Designing an antibody Fv against a trigger factor domain

The target is the FKBP-type PPIase domain of trigger factor from Prochlorococcus marinus.

Target sequence: GDIAVVSFSGTYDDDGSAIEGGSSESMDVDLEDGQMIPGFVEGIIGMSLGSEKTVDCHFPDDYSKEDARGRKASFVINLKELKTRELP

Starting Fv, numbered sequentially along each of VH and VL: VH: EVQLVQSGAEVKKPGASVKVSCKASGYTFTRYIMHWVRQAPGQGLEWIGGIRPSDGDTFYRRKFQGRVTMTADTSTSTVYMELSSLRSEDTAVYYCARDLFYYREIIAYWGQGTLVTVSS VL: DVQVTQSPSSLSASVGDRVTITCRSSQSLQYFFGVNLLSWYLHKPGKAPQLLIYEASIRASGVPDRFSGSGSGTDFTLTISSLQPEDFATYYCQQDKYRTQTFGQGTKVEIK

Modelled complex:
């Protein structure tokens, strides 16, 4: 499985506010992982290196961060790197 | 109340296969991944893999790839793990376990464990 | 695979002692919202493991408040503020950021 290194910033669709803790200058994302919020990994698949994309996501109704629960979000994602997962 | 009830202890010879069952109750079976984790005597916990019951998708730790098969039967809310080509080092207690949340792989609810003994 | 390494491998302590166990990950476990995807488990012989802490610092339901977790990135700590007789067990950390789940080797806590 491939690992994407991305930067991103997120806003909530309903009021346009920035998602607190919803940005990163660099994060390793496992493209086979089921742990990302719905829409995030799906949006990265097919991106070109160095490209930017706005990806629609939806936080689950029981998400651990109360302010995000059930909200739709837009993440501006920049694909910085594609790595092959190193396996021992 | 979430409950995971596993099949009973097994004694197997090297080269055989074992199939352990895990019956789930108290929650929507198809909503959560089911993991399998084992502990050999004197050793720590070792994740084997998991299955998503809704579509049967499986993911295995590389060391078990080719020897493990996980299946789910949604009509009985039961997950099975079959391990083939058994060796003495496969002697362990095998646990099925469910995640705390459907959106996050945080193992939280455990079955009682099934002892599998591999001896000649 | 992402490795997690615990220290110490074992310890002995008296009832009432403050106990600290550390866990170091070979990769950053930081995730959305600044959370860290590291869990702590308690495991007693003959019983199934019990989740104590998830997302590095959140106590699971029913876990006494003497258990706390802290840390970020690659370095994490489980603290038992006042050790009780029932806390005799082996403790494991586990990274759950990457799908191939990996557990630390365990820390056995013995009560004198």
């Amino acid at each position: 499985g491939d690992i994407a290194v991305v930067s991103f910033s997120g806003t909530y669709d309903d009021d346009g506010s920035a998602i607190e803790g919803g940005s990163s200058e660099s994060m390793d994302v496992d493209l086979e992982d089921g742990q990302m919020i719905p829409g995030f990994v799906e949006g990265i698949i097919g991106m070109s290196l160095g490209s930017e994309k706005t990806v629609d996501c939806h936080f689950p109704d029981d998400y651990s961060k109360e302010d995000a629960r059930g909200r739709k979000a837009s993440f501006v994602i920049n694909l910085k790197e594609l790595k092959t997962r190193e396996l021992p | 109340e979430v409950q995971l009830v596993q099949s009973g202890a097994e004694v197997k010879k090297p080269g055989a296969s074992v199939k352990v069952s895990c019956k789930a109750s108290g929650y929507t079976f198809t909503r959560y991944i089911m993991h399998w984790v084992r502990q050999a005597p004197g050793q720590g916990l070792e994740w084997i893999g998991g299955i998503r019951p809704s579509d049967g998708d499986t993911f295995y730790r590389r060391k078990f790839q080719g020897r493990v098969t996980m299946t789910a039967d949604t009509s009985t809310s039961t997950v099975y793990m079959e391990l083939s080509s058994l060796r003495s080092e496969d002697t362990a207690v095998y646990y099925c376990a469910r995640d705390l949340f459907y959106y996050r792989e945080i193992i939280a609810y455990w079955g009682q464990g099934t002892l599998v003994t591999v001896s000649s | 695979d992402v490795q997690v390494t615990q220290s110490p491998s074992s310890l002995s302590a008296s009832v009432g002692d403050r106990v600290t166990i550390t866990c170091r990950s070979s990769q950053s476990l930081q995730y959305f919202f600044g959370v860290n995807l590291l869990s702590w488990y308690l495991h007693k012989p003959g019983k199934a493991p019990q989740l104590l802490i998830y997302e590095a610092s959140i106590r699971a339901s029913g876990v006494p408040d003497r258990f706390s977790g802290s840390g970020s990135g690659t370095d994490f700590t489980l603290t038992i503020s006042s050790l009780q007789p029932e806390d005799f067990a082996t403790y494991y950390c586990q990274q759950d950021k990457y799908r191939t789940q990996t557990f630390g080797q365990g820390t056995k806590v013995e009560i004198k």

All structures and outcomes here are computed predictions, and none has been tested by experiment.

Q: What's the verdict on VH R104S with VL F32M?

A: Unfavourable, with weaker predicted binding. CDR-H3 loses a positive charge and CDR-L1 an aromatic ring. Neither the starting design nor this mutant can be placed reliably on the target, so contacts cannot explain the drop.

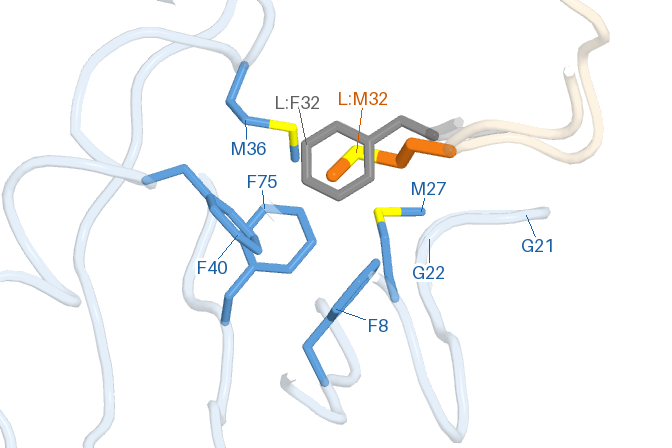
VL F32M is shown with the old side chain in gray, the new one in orange, and target residues including Phe8, Met36 and Phe75 in blue. Here and below, any dashes link polar atoms that lie close in one sampled model; the description keeps to bonds found in a majority of the models.

Q: Does VL F32Y with VL F33Y impair binding?

A: Yes, modelled binding is impaired. Both CDR-L1 rings gain a polar hydroxyl, but their surroundings are too uncertain to say why that matters.

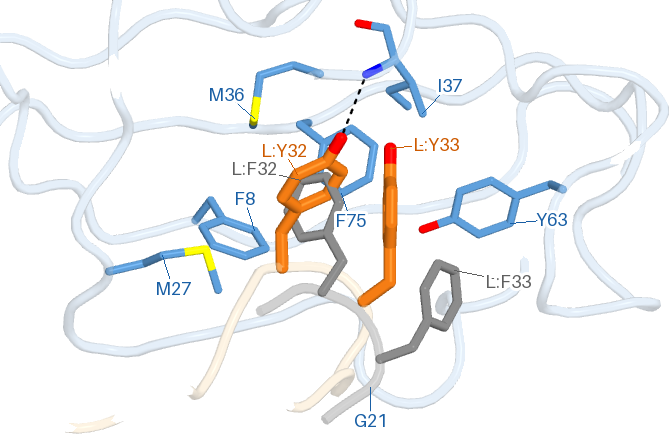
VL F32Y and F33Y are shown with target Phe8, Met36, Ile37 and Tyr63.

Q: The mutant with VL L37N and VL E55D binds about as well as the running best. True or false?

A: True, as predicted binding is about equal. CDR-L1 trades a hydrophobic side chain for an amide, and a CDR-L2 acid shortens. The binding mode stays unresolved, and neither mutation is kept.

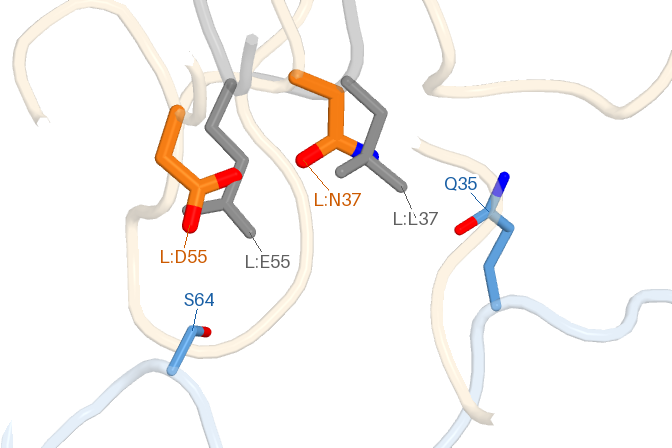
VL L37N and E55D are shown with target Gln35 and Ser64.

Q: What do VL F33W and VL L37Q together do to affinity?

A: They lower predicted affinity. CDR-L1 gains a larger ring and a polar amide, with no dependable contacts to interpret.

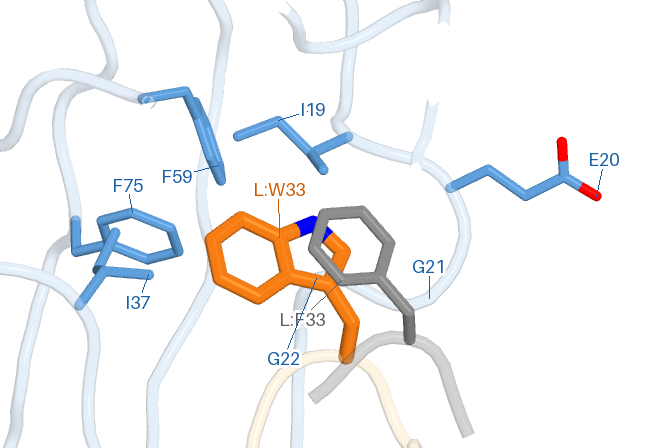
VL F33W is shown with target Ile19, Gly21, Ile37 and Phe59.

Q: How does VL R99Y alter recognition of the target?

A: Computed recognition worsens. An aromatic ring replaces a positive charge in CDR-L3, again without a trustworthy placement. The starting design remains the running best.

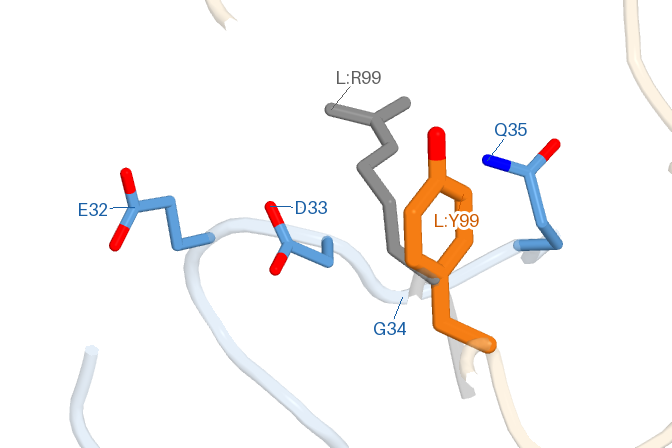
VL R99Y is shown with target Glu32, Asp33, Gly34 and Gln35.

Q: What's the verdict on VH E105H with VL G34N?

A: Favourable: predicted binding improves, and a defined interface appears. VH His105 in CDR-H3 hydrogen-bonds to target Asp33 and rests against target Gln35, while VL Asn34 in CDR-L1 just grazes target Gly21. Replacing an acid with a hydrogen-bond donor plausibly suits the aspartate, though this pair cannot assign the credit. Both mutations enter the running best.

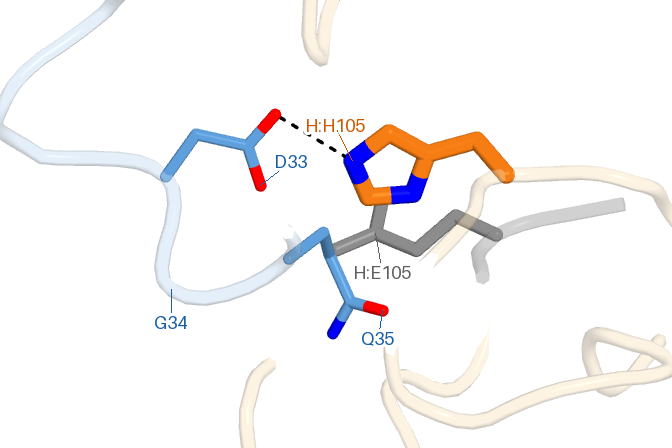
VH E105H is shown with target Asp33, Gly34 and Gln35.

Q: Does VL D96S impair binding?

A: No, it improves modelled binding and is kept. In CDR-L3, VL Asp96 has no consistent partner, whereas serine makes a backbone hydrogen bond to target Gln35. Elsewhere, VH Arg104 settles against that glutamine and VL Tyr31 bonds to the backbone of target Gly34.

There are apparent costs: VH Asp57 approaches the similarly charged target Glu32, VL Arg99 lets go of that glutamate, and VL Phe32 leaves target Phe40. Shedding a negative charge may nevertheless help the Fv sit against this acidic target.

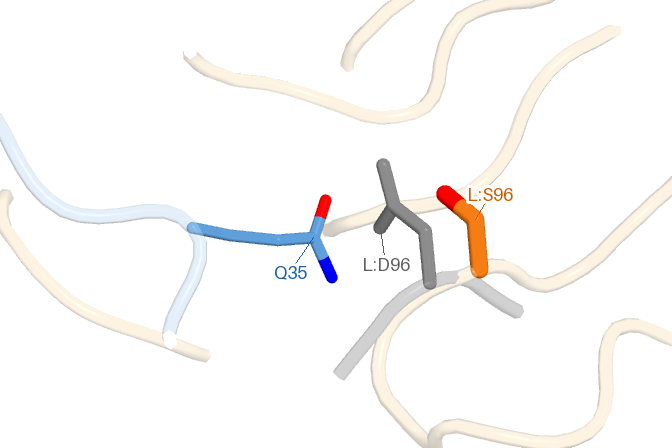
VL D96S is shown with target Gln35.

Q: The VH H105N mutant and the running best bind about equally. True or false?

A: False; the mutant is predicted to bind far worse. The histidine both hydrogen-bonds to and lies against target Asp33 and Gln35. With asparagine, the Fv no longer has a reliable placement, suggesting that a small amide cannot stand in for the ring.

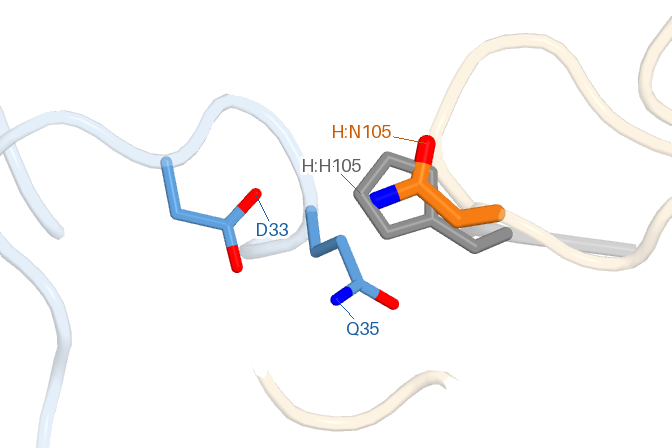
VH H105N is shown with target Asp33 and Gln35.

Q: What do VL Y31D and VL I58L together do to affinity?

A: They sharply lower predicted affinity, and the binding mode becomes uncertain. In the running best, VL Tyr31 in CDR-L1 lies across target Met27, Gln35 and Met36 and bonds to the Gly34 backbone. VL Ile58 in CDR-L2 only brushes target Ser64. Swapping a well-packed ring for a short acid is the likelier cause, but it is not isolated.

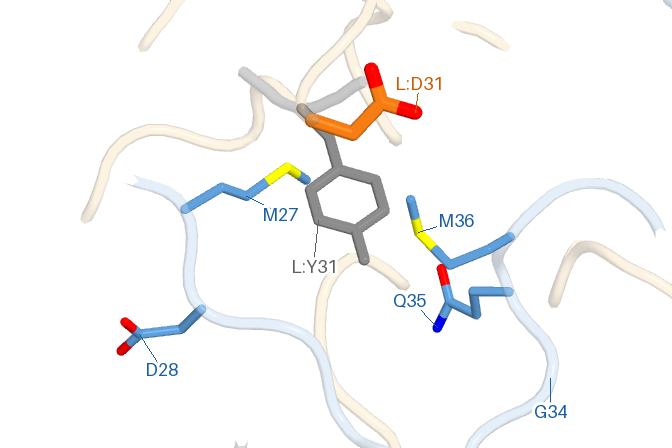
VL Y31D is shown with target Met27, Asp28, Gly34, Gln35 and Met36.

Q: How does VH Y103F with VL Y31R alter recognition?

A: Computed recognition worsens greatly, leaving no dependable complex. VH Tyr103 in CDR-H3 normally sits against target Pro60 and Tyr63 and bonds to the Ser64 backbone. Phenylalanine keeps its ring but lacks its hydroxyl, while arginine replaces the VL ring beside the target methionines with a flexible, charged chain. Either change could be responsible.

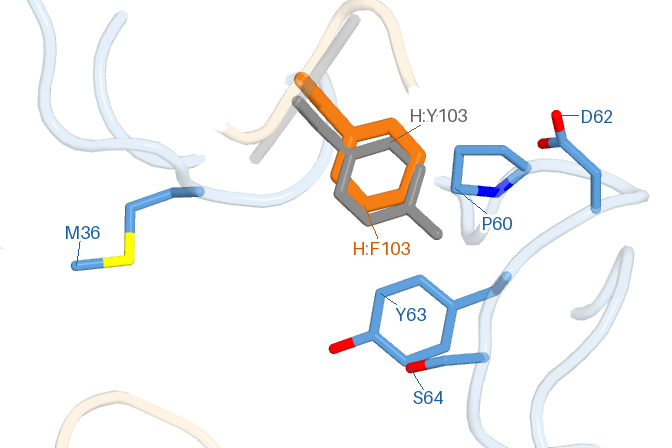
VH Y103F is shown with target Pro60, Asp62, Tyr63 and Ser64.

Q: What's the verdict on VH H105E?

A: Unfavourable, with weaker predicted binding. Glutamate retains histidine's packing and backbone bond with target Gln35 but loses target Asp33. Hydrogen bonds from VH Arg52 and VL Tyr31 to the target backbone also disappear. This single reversion shows that histidine itself contributes. Charge alone cannot be the reason, since neutral asparagine fares worse still.

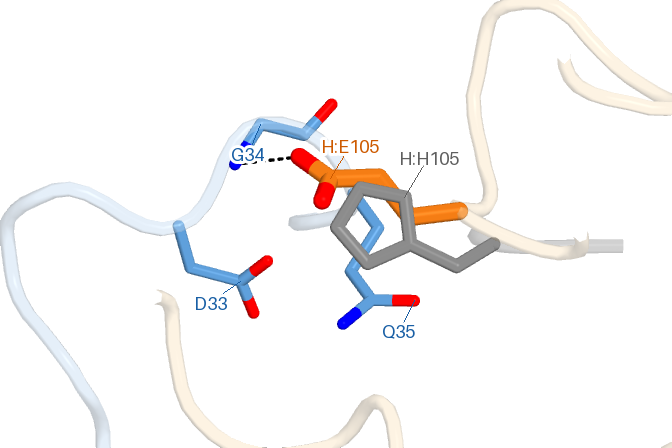
VH H105E is shown with target Asp33, Gly34 and Gln35.

Q: Does VH H105E with VL S96N impair binding?

A: Yes, modelled binding is impaired. Histidine's bond to target Asp33 gives way to two acids close together, and VL Tyr31 again loses its bond to target Gly34. VL Asn96 preserves serine's backbone bond to target Gln35 but does not rescue the reversion.

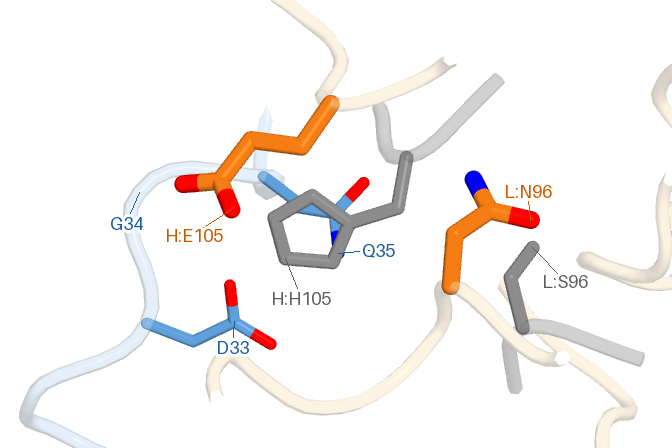
VH H105E and VL S96N are shown with target Asp33, Gly34 and Gln35.

Q: The VH Y102W mutant and the running best bind about equally. True or false?

A: True, about equally in the prediction. This CDR-H3 tyrosine touches target Pro38 and Pro60, whereas tryptophan keeps only Pro38. Meanwhile, VL Arg99 gains a salt bridge to target Glu32, perhaps offsetting the loss. Tyrosine stays.

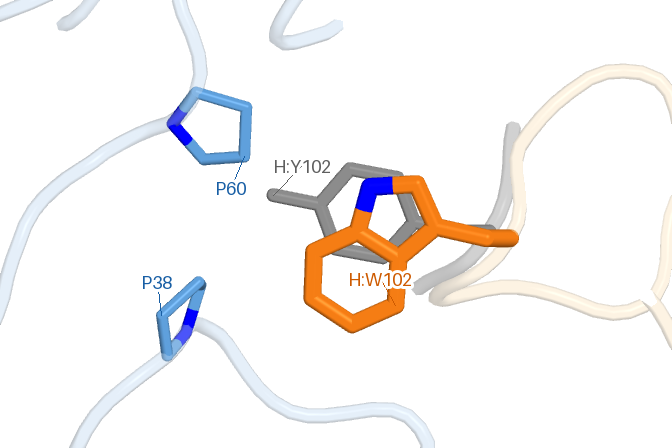
VH Y102W is shown with target Pro38 and Pro60.

Q: What do VL F33S and VL K97R together do to affinity?

A: They raise predicted affinity, and both are kept. VL Phe33 contacts target Ile19, Gly22, Phe59, Tyr63, Lys65 and Ala68. Serine covers less surface, but still touches target Tyr63 and Lys65, keeps the backbone-to-backbone bond with Gly21, and adds a hydrogen bond to Tyr63. Neighbouring VL Asn34 now nestles against target Gly21.

In CDR-L3, VL Lys97 only skims target Gln35, whereas arginine donates a hydrogen bond to the target Asp28 backbone. Either new bond could contribute.

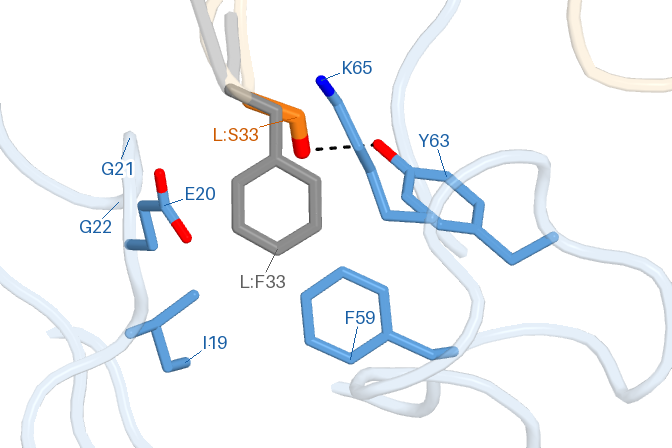
VL F33S is shown with target Ile19, Gly21, Phe59, Tyr63 and Lys65.

Q: How does VL S33F alter recognition?

A: Computed recognition worsens greatly. VL Arg97 remains, so this isolates the serine's importance. Phenylalanine touches more of the target, adding Ile19, Glu20 and Ala68, but forfeits the hydrogen bond to Tyr63. VL Tyr31 loses its bond to target Gly34, and VL Asn34 its packing against target Gly21. VH Tyr102 and Tyr103 regain contacts with target Pro60 and Ser64 without compensating. A small polar residue seems to let the whole CDR-L1 loop fit better.

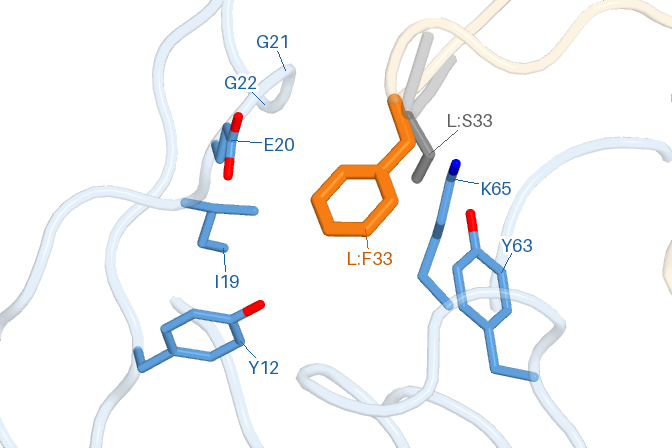
VL S33F is shown with target Ile19, Glu20, Gly21, Tyr63 and Lys65.

Q: What's the verdict on VH I33R with VL F32M?

A: Unfavourable, with far weaker predicted binding. VL Phe32 sits among the hydrophobic target residues Phe8, Met36, Ile37, Phe59 and Phe75. Methionine retains only Phe8, and VL Ser33 loses its hold on target Tyr63.

In CDR-H1, VH Arg33 turns isoleucine's faint contact with target Asp33 into a salt bridge. VL Arg99 also pairs with that aspartate, and VL Tyr31 gains packing against target Gly34. These gains seemingly cannot replace the lost aromatic packing, although neither mutation is tested alone.

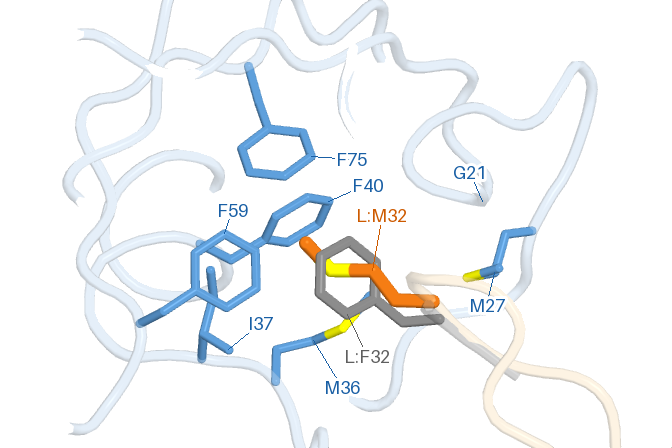
VL F32M is shown with target Met36, Ile37, Phe59 and Phe75.

The best design overall carries VH E105H and VL F33S, G34N, D96S and K97R. It is predicted to bind far better than the start, with moderate confidence in its interface.

Final Fv: VH: EVQLVQSGAEVKKPGASVKVSCKASGYTFTRYIMHWVRQAPGQGLEWIGGIRPSDGDTFYRRKFQGRVTMTADTSTSTVYMELSSLRSEDTAVYYCARDLFYYRHIIAYWGQGTLVTVSS VL: DVQVTQSPSSLSASVGDRVTITCRSSQSLQYFSNVNLLSWYLHKPGKAPQLLIYEASIRASGVPDRFSGSGSGTDFTLTISSLQPEDFATYYCQQSRYRTQTFGQGTKVEIK

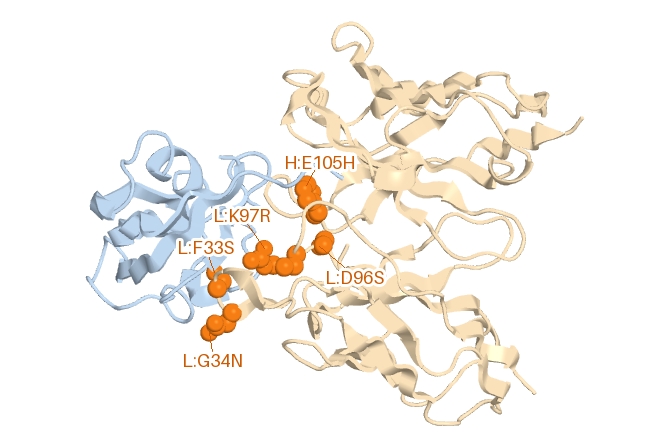
The final complex is shown with the target in pale blue, the Fv in pale orange, and side chains that differ from the start as orange spheres.

The predictions favour a CDR-L1 with two aromatic residues followed by a small polar one. VL Tyr31 covers target Met27 and Met36, VL Phe32 occupies the hydrophobic cluster, and VL Ser33 bonds to target Tyr63. In CDR-H3, they favour histidine at VH 105 against target Asp33 and Gln35. VH Phe101, Tyr102 and Tyr103 lay rings against target Asp62, Pro38 and Pro60 respectively, with tryptophan tolerated at VH 102.

Along the target's acidic stretch from Asp28 to Gln35, the favoured design has serine rather than aspartate at VL 96. It also offers arginines: VH Arg52, VH Arg104 and VL Arg97 bond to the target backbone, while VL Arg99 pairs with target Glu32.

The predictions argue against glutamate or asparagine at VH 105 and a bulky ring at VL 33. Less directly, from paired mutations, they discourage a charge at VL 31 and replacing phenylalanine at VL 32. They do not reward extra packing or salt bridges when these central contacts are lost in exchange.